The target was a MazF family transcriptional regulator from unclassified Candidatus Altiarchaeales: MSTDYMQKDILLVKFPFTDFQGFKKRPVIVISNDEYNSKTLDLVVCAITSNLSYKDYSVLISNDDLDDGYLIKESLIKTSHIATISKRIVIKKIASLNDEKFKEVKENLRLLFKLSGADDKDTSQEGDD

The starting binder was an antibody Fv: VH: EVKLLESGPGLVQPSQTLSLTCTVSGFSFTNSAASWVRQPPGKGLEWIAAITYDGKTKYNSALKSRLSINRDTSKSQVFLKMNSLQTEDTAIYFCTRHLIHTMIFYWGPGTMVTVSS VL: DIQMTQSPPSLSASLGDKVTITCQASQDVDLFVAWYQQKPGKAPRQLIRYSSDLMLGTPSRFSGSGSGRDFSFSISNVASEDIASYYCLQAYSGFTFGAGTKLEIK

Predicted starting complex, target first:
């Protein structure tokens, strides 16, 4: 199956269950960049849940945040729940997140991995005249 | 780079217990599983046991009563114990590990176990 | 346990032939099938995952197809280095290898 999945796509996938008993269907969002996505048989994704009580490293999304498709319920992108999946387990694309909301996803990932180091100290020291 | 290495006793006697260790270098994943696969001389591959990173197990039903699979994630090791060995348990025993969501399997070179008096 | 019925058990081919090996699962395994090549004294080499996706380094003359219960593996333009045993594996519920197919060049 040769389908071009893009960063910010929200996909329904056949997620193999970790008890060796088949799969369940789960929504995910593609976070890997499109150069990676076009060159590999895999995608890097974050899990999506409609359980809105989960809080840490999550981004709330609704239909107003989509460029394409729709969500049945408001949902959370769990940016700490990262997996590599095969494109072969994708059932379908269900939506695409807009750029503005994806910036929030990227910021959560940046913070999770501390990609900018101790930058908070620098911003707090700025402004002397 | 993933490397797996099996270690075991080589030669054992009937009725003894087999103990095998698989050591993994190069990665440790929460979405992975490890398996043991054996191959008697001149015969096909037989999956015998698997364990997930979080400790869930599955056994080949024909062998289950004699098997135990365990892991030590801090040392990146997986262990197989097989009781009541018989000569038909003579085989090369392979350790495998796989990424559950990609179906990519990594194999060790295997270790020969001979069950003989 | 799910059974994988692999056929034929052995296969003799001339160089340049196309050969096909099949596996039938005893129940629906969706697309969770892999294919392996094994040369004597070596660990199995995974050629295909998810029924049809080639592993990195697998020559394009190898192919796989199928879903559900019926799976095929083919080698086009058979070469002498393809002399090996071939196995299917289901990984849908537990793991089960087919009995294997020994490929020889006549």

Residues are numbered sequentially along each chain, not by an antibody scheme. All structures and binding effects here were computed, not measured.

At the site, target F20 lay between CDR-H2 and CDR-L3. Target F15, P16, F23 and I85 offered nonpolar surface to CDR-H3 and CDR-L1, while target K14, D42 and R88 formed salt bridges with light-chain D30, R49 and D53, respectively. Each design was compared with the parent, the best design up to that point.

## Design 1: CDR-H2 lysines

Heavy-chain K56Q and K58Y gave much lower predicted affinity. In the parent, these lysines had rested against target D19 and F20, respectively. The variant could not be placed reliably, so its contacts were unknown. Removing positive charge near an aspartate may have contributed.

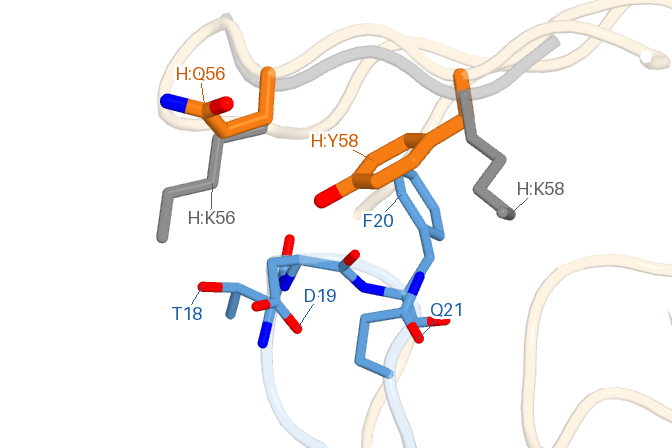
Heavy-chain K56Q and K58Y are laid onto the parent's pose near target D19 and F20, with old side chains gray, new ones orange and target residues blue. Throughout, dashed lines are the polar contacts of just the one model drawn; the text follows the consensus of the predictions, so the two can differ.

## Design 2: Both third loops

Heavy-chain T102I with light-chain S93K was predicted to strengthen binding, and this design became the parent. The isoleucine kept threonine's contacts with target T84 and I85 and also reached D42. The lysine lay along target Q21 and G22, where serine had only grazed the loop, and light-chain F32 gained target I89. Either longer side chain may have improved the fit.

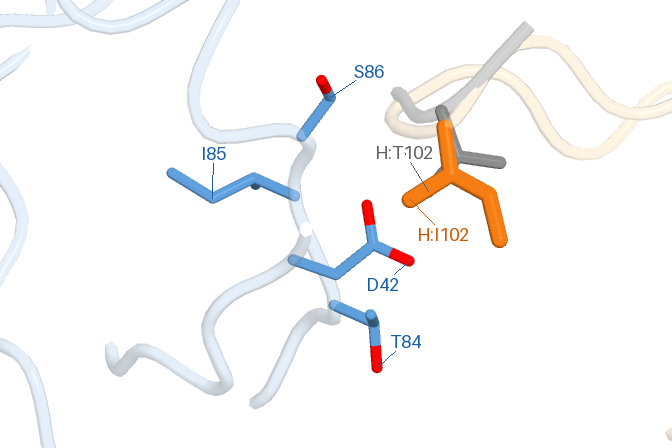
Heavy-chain T102I is shown with target D42, T84, I85 and S86.

## Design 3: Edits across four loops

Heavy-chain A33Y and H101L, with light-chain L31D and S52W, came out far behind in the prediction. Locally, each looked reasonable. The tyrosine hydrogen-bonded to the target F17 backbone, the leucine kept histidine's contacts, and the aspartate formed a salt bridge with target R88. The tryptophan leaned on that arginine in place of serine's hydrogen bond. However, light-chain Y92 lost its backbone bond to target G22, and light-chain F95 lost target F20, suggesting a disturbed hold on that loop.

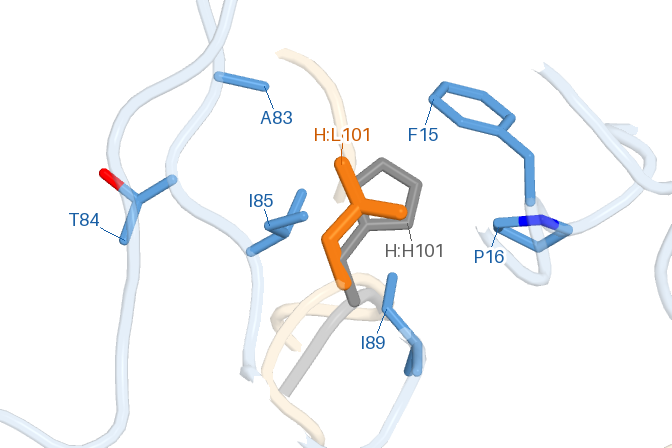
Heavy-chain H101L is shown among target F15, P16 and I85.

## Design 4: The start of CDR-L2

Light-chain R49Y and Y50F were predicted to destabilize the complex. The framework arginine's salt bridge to target D42 disappeared, and the tyrosine replacing it found no lasting contact. Light-chain F50 still touched target S86 and I89 and made a backbone hydrogen bond to R88. The disturbance seemed to spread, since heavy-chain H101 lost its backbone bond to target S86, and heavy-chain I102 lost target T84 and I85.

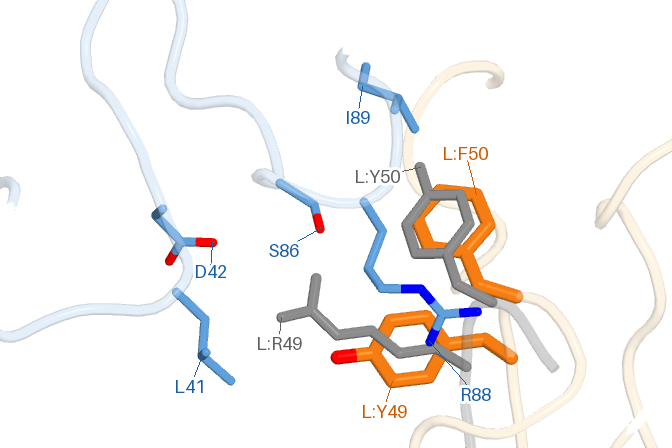
Light-chain R49Y and Y50F are shown near target D42, S86, R88 and I89.

## Design 5: Larger side chains in the third loops

Predicted affinity was lower with heavy-chain I102Y and light-chain G94V. The tyrosine held none of isoleucine's contacts with target D42, T84 and I85, and neighboring heavy-chain H101 lost its bond to target S86. The ring may have fitted poorly there, outweighing the backbone hydrogen bond that the valine gained with target F20.

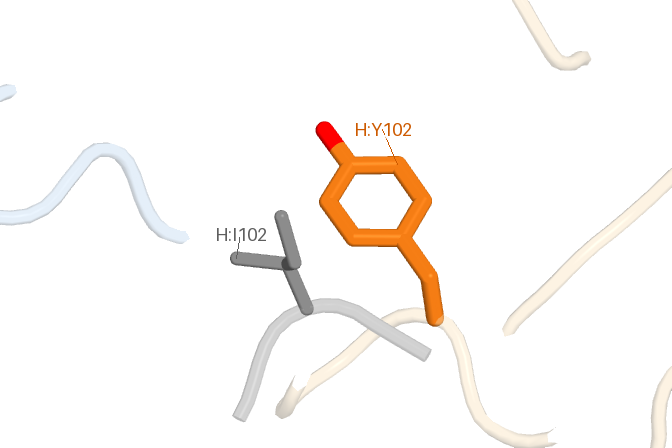
Heavy-chain I102Y is shown with the parent laid onto the new pose and no target residue close enough to draw.

## Design 6: Glycine in CDR-H3

Heavy-chain H101G alone came out ahead in the prediction and was carried forward. Histidine had touched target F15, P16 and I85, whereas glycine kept only the backbone hydrogen bond to target S86. Meanwhile, heavy-chain N31 and I100 gained contact with target F15. Removing the ring probably let the surrounding residues settle closer. A side chain can make contacts and still cost more than it contributes.

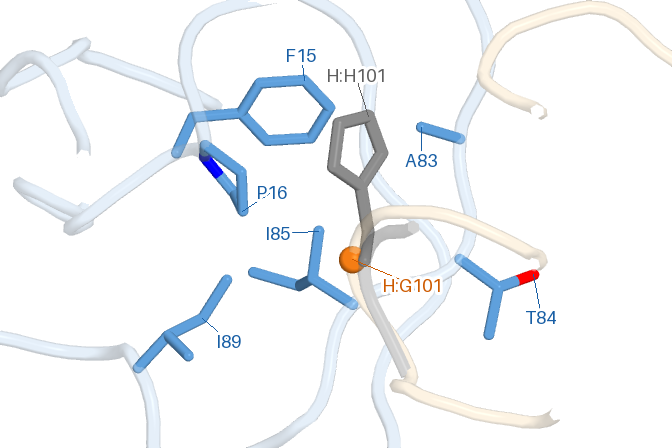
Heavy-chain H101G is shown beside target F15, P16 and I85.

## Design 7: CDR-H2 and CDR-H3

Heavy-chain T52N and I100V left predicted affinity about the same, so the parent stayed. The asparagine kept threonine's contacts with target T18 and F20 and added a hydrogen bond to the T18 backbone. Valine covered target F15 and P16 as isoleucine had. Elsewhere, light-chain G94 gained a backbone bond while light-chain Y92 lost one, so gains and losses may have canceled.

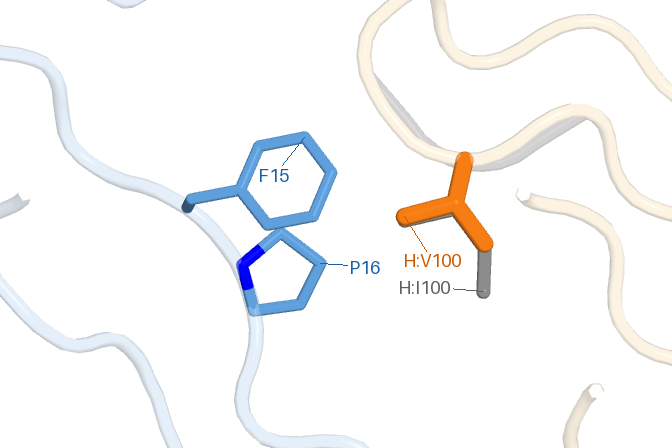
Heavy-chain I100V is shown with target F15 and P16.

## Design 8: A proline and two aromatic positions

Heavy-chain N31L and G101P, with light-chain F32I and Y92N, were predicted to weaken binding. The leucine still met target F15, and the proline touched target F15 and I85 while retaining the S86 bond. On the light chain, isoleucine lost phenylalanine's contacts with target P16, F23 and I89, and asparagine kept only the backbone bond to target G22. Taking both rings away from target F23 was a plausible cost, though no edit was isolated.

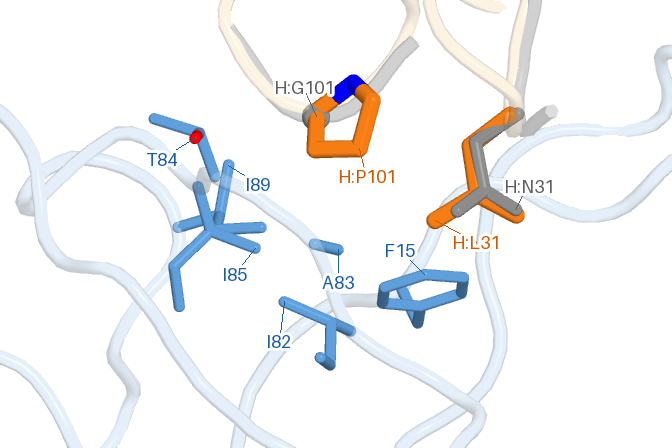
Heavy-chain G101P and N31L are shown near target F15, T84 and I85.

## Design 9: Arginine in CDR-H3

The design with heavy-chain I102R and light-chain L31Q came out behind in the prediction. Arginine retained isoleucine's partners and added a salt bridge to target D42. Glutamine only brushed target R88, where leucine had rested, and light-chain F32 lost target I89. Because light-chain R49 already paired with target D42, a second positive charge may have offered too little to repay its removal from water.

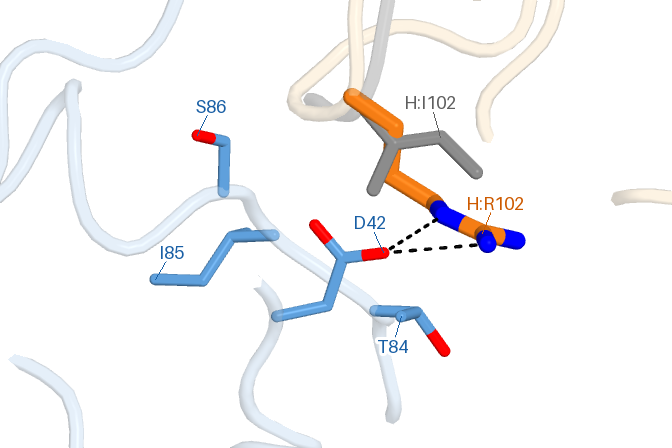
Heavy-chain I102R is shown with target D42, T84, I85 and S86.

## Design 10: CDR-H2 and CDR-L1

Heavy-chain D54E with light-chain F32G came out roughly level in the prediction and was not kept. Glutamate lost aspartate's hydrogen bond to target T18, and glycine gave up the ring's contacts with target P16, F23 and I89. Neighbors appeared to compensate, as light-chain D30 reached target F23 and light-chain L31 reached target K14 and I89. The ring therefore seemed dispensable in this setting.

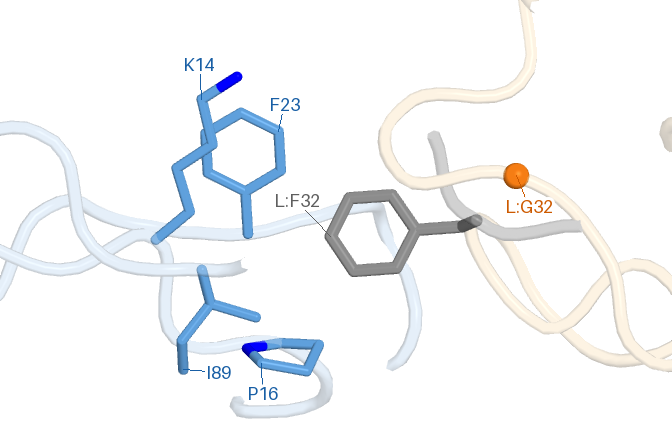
Light-chain F32G is shown with target K14, P16, F23 and I89.

## Design 11: Light-chain charges

Heavy-chain I102L with light-chain R49D, D53G and F95Y gave lower predicted affinity. The salt bridges from light-chain R49 to target D42 and from light-chain D53 to target R88 were lost, although the new aspartate paired with that arginine. The leucine traded target D42 for S86, and the tyrosine stayed against target F20. Leaving target D42 without either former partner may have been the main cost.

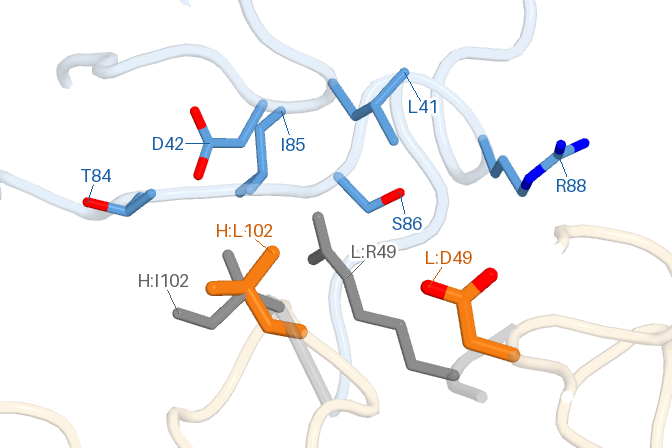
Heavy-chain I102L and light-chain R49D are shown near target D42, T84, I85 and R88.

## Design 12: Edits across three loops

Heavy-chain Y53S, G101Y and I102N, with light-chain K93H, were predicted to destabilize the complex. The new tyrosine reached target F15 and P16 but lost the backbone bond to S86. Asparagine replaced isoleucine's packing with a hydrogen bond to the target T84 backbone. The serine lost target T18, and the histidine kept target Q21 but not G22. A poorer fit of CDR-H3 against the target strand was one possible cause.

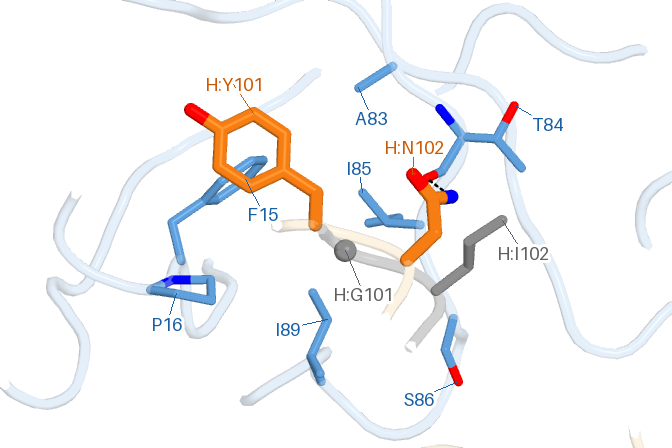
Heavy-chain G101Y and I102N are shown among target F15, P16, T84 and S86.

## Design 13: Neighbors in CDR-H2

Predicted affinity was essentially unchanged by heavy-chain Y53S and D54E, and neither was kept. Serine lost tyrosine's contact with target T18, while glutamate touched that threonine without aspartate's hydrogen bond. These interactions apparently mattered little, which also suggested that the other edits accounted for the outcome of design 12.

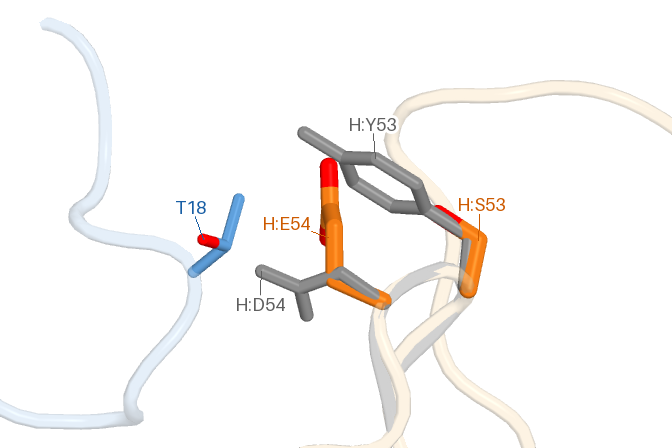
Heavy-chain Y53S and D54E are shown beside target T18.

## Design 14: Glutamate in CDR-L1

Light-chain F32E alone was predicted to weaken binding greatly. Glutamate still touched target F23 but lost P16 and I89, and heavy-chain I100 lost target F15. Since glycine had been tolerated here in design 10, the missing ring was an insufficient explanation. More likely, holding a carboxylate against nonpolar surface cost more than having no side chain at all.

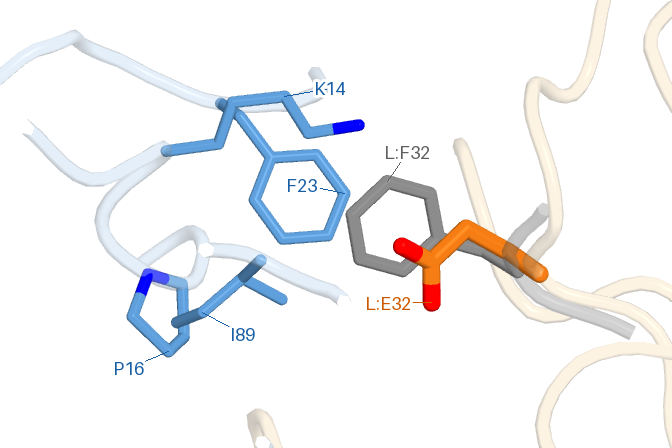
Light-chain F32E is shown with target K14, P16, F23 and I89.

## Design 15: Conservative edits in the third loops

Heavy-chain I100V and G101A, with light-chain A91T and Y92F, gave higher predicted affinity, and all four entered the parent. Alanine's methyl group reached target F15 and I85 while the backbone bond to S86 remained. Valine kept target P16 but not F15, threonine made no lasting target contact, and phenylalanine preserved tyrosine's interactions with target G22 and F23. Light-chain G94 also gained a backbone bond to target F20. Alanine may have filled a small space without crowding it, but the gain belonged to the group.

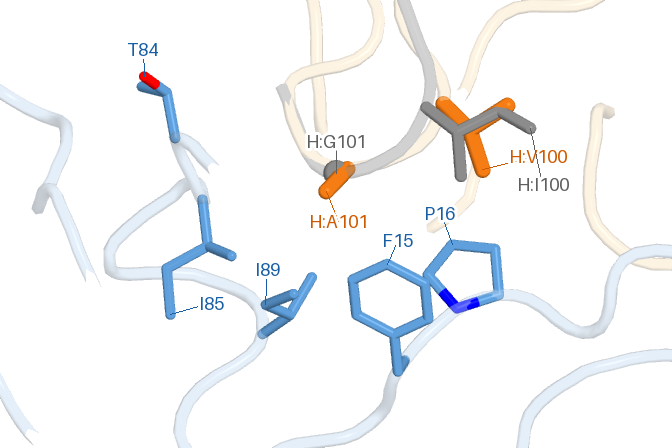
Heavy-chain G101A and I100V are shown with target F15, P16 and I85.

## Design 16: Two aliphatic replacements

Heavy-chain T57I and light-chain F32L came out behind the new parent in the prediction. The isoleucine, like threonine, only skimmed target F20. The leucine touched target P16, whereas the ring had touched F23. Light-chain D30 also lost its packing against target K14, and heavy-chain T52 lost target T18, so either edit may have shifted its own loop.

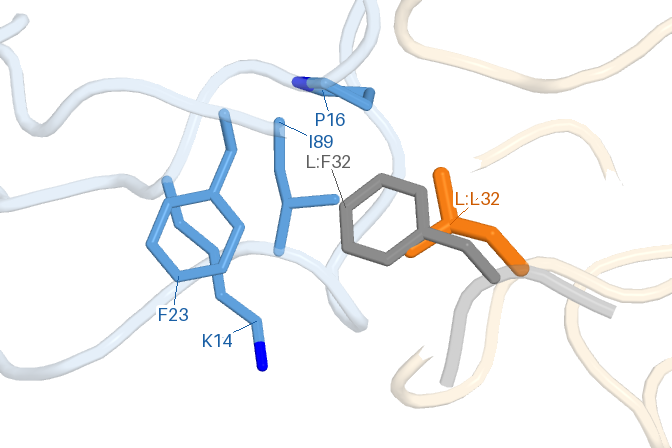
Light-chain F32L is shown with target K14, P16, F23 and I89.

## Design 17: Tryptophan in CDR-H3 and a polar CDR-L1

Heavy-chain D54A and A101W, with light-chain L31E and F32N, were predicted to destabilize the complex severely. No reliable binding arrangement emerged, so new contacts could not explain the result. In the parent, heavy-chain A101 had fitted against target F15 and I85, and light-chain F32 against target F23. Crowding at the first position and polarity at the second were plausible causes.

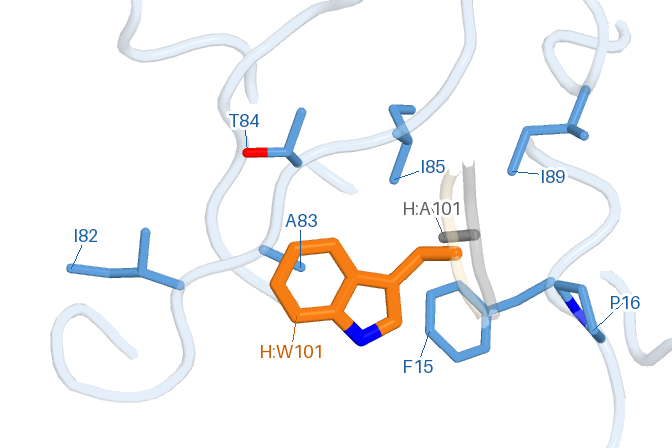
Heavy-chain A101W is laid onto the parent's pose near target F15, P16 and I85.

## The final design and the target's preferences

The best design overall was design 15: VH: EVKLLESGPGLVQPSQTLSLTCTVSGFSFTNSAASWVRQPPGKGLEWIAAITYDGKTKYNSALKSRLSINRDTSKSQVFLKMNSLQTEDTAIYFCTRHLVAIMIFYWGPGTMVTVSS VL: DIQMTQSPPSLSASLGDKVTITCQASQDVDLFVAWYQQKPGKAPRQLIRYSSDLMLGTPSRFSGSGSGRDFSFSISNVASEDIASYYCLQTFKGFTFGAGTKLEIK

It differed from the start by heavy-chain I100V, H101A and T102I and light-chain A91T, Y92F and S93K. Its predicted affinity was much higher than that of the starting design, and its interface was modeled with confidence.

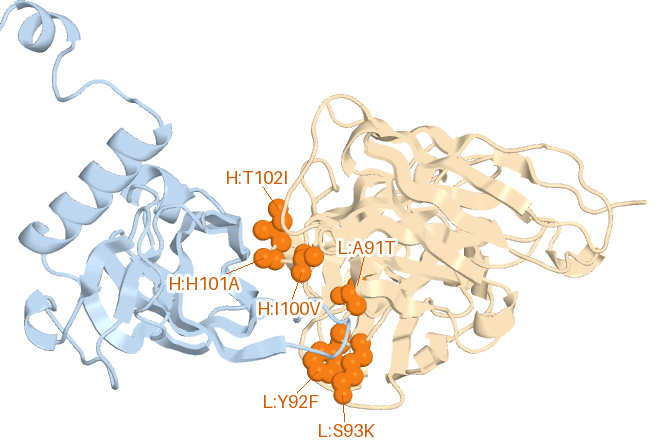
The whole final complex is shown with the target pale blue, the binder pale orange and the side chains that differ from the start as orange spheres.

The predictions favored a compact CDR-H3 against the target strand from T84 to S86. Heavy-chain position 101 did best as glycine or alanine, with its backbone bonded to target S86. Heavy-chain position 102 did best as isoleucine against target D42, T84 and I85, although it was never edited alone.

On the light chain, the predictions favored keeping R49 and D53 opposite target D42 and R88, and an aromatic residue at position 92 beside target G22 and F23. Light-chain position 32 accepted phenylalanine or glycine, while designs with other replacements fell behind. The best design also retained the salt bridge from light-chain D30 to target K14 and surrounded target F20 with heavy-chain A50, T52 and K58 and light-chain G94 and F95. Heavy-chain positions 53 and 54 seemed more forgiving.

The clearest thing to avoid in the predictions was negative charge at light-chain position 32. Combined edits also argued against bulk at heavy-chain position 101, replacing both heavy-chain K56 and K58, and leaving target D42 without its arginine partner.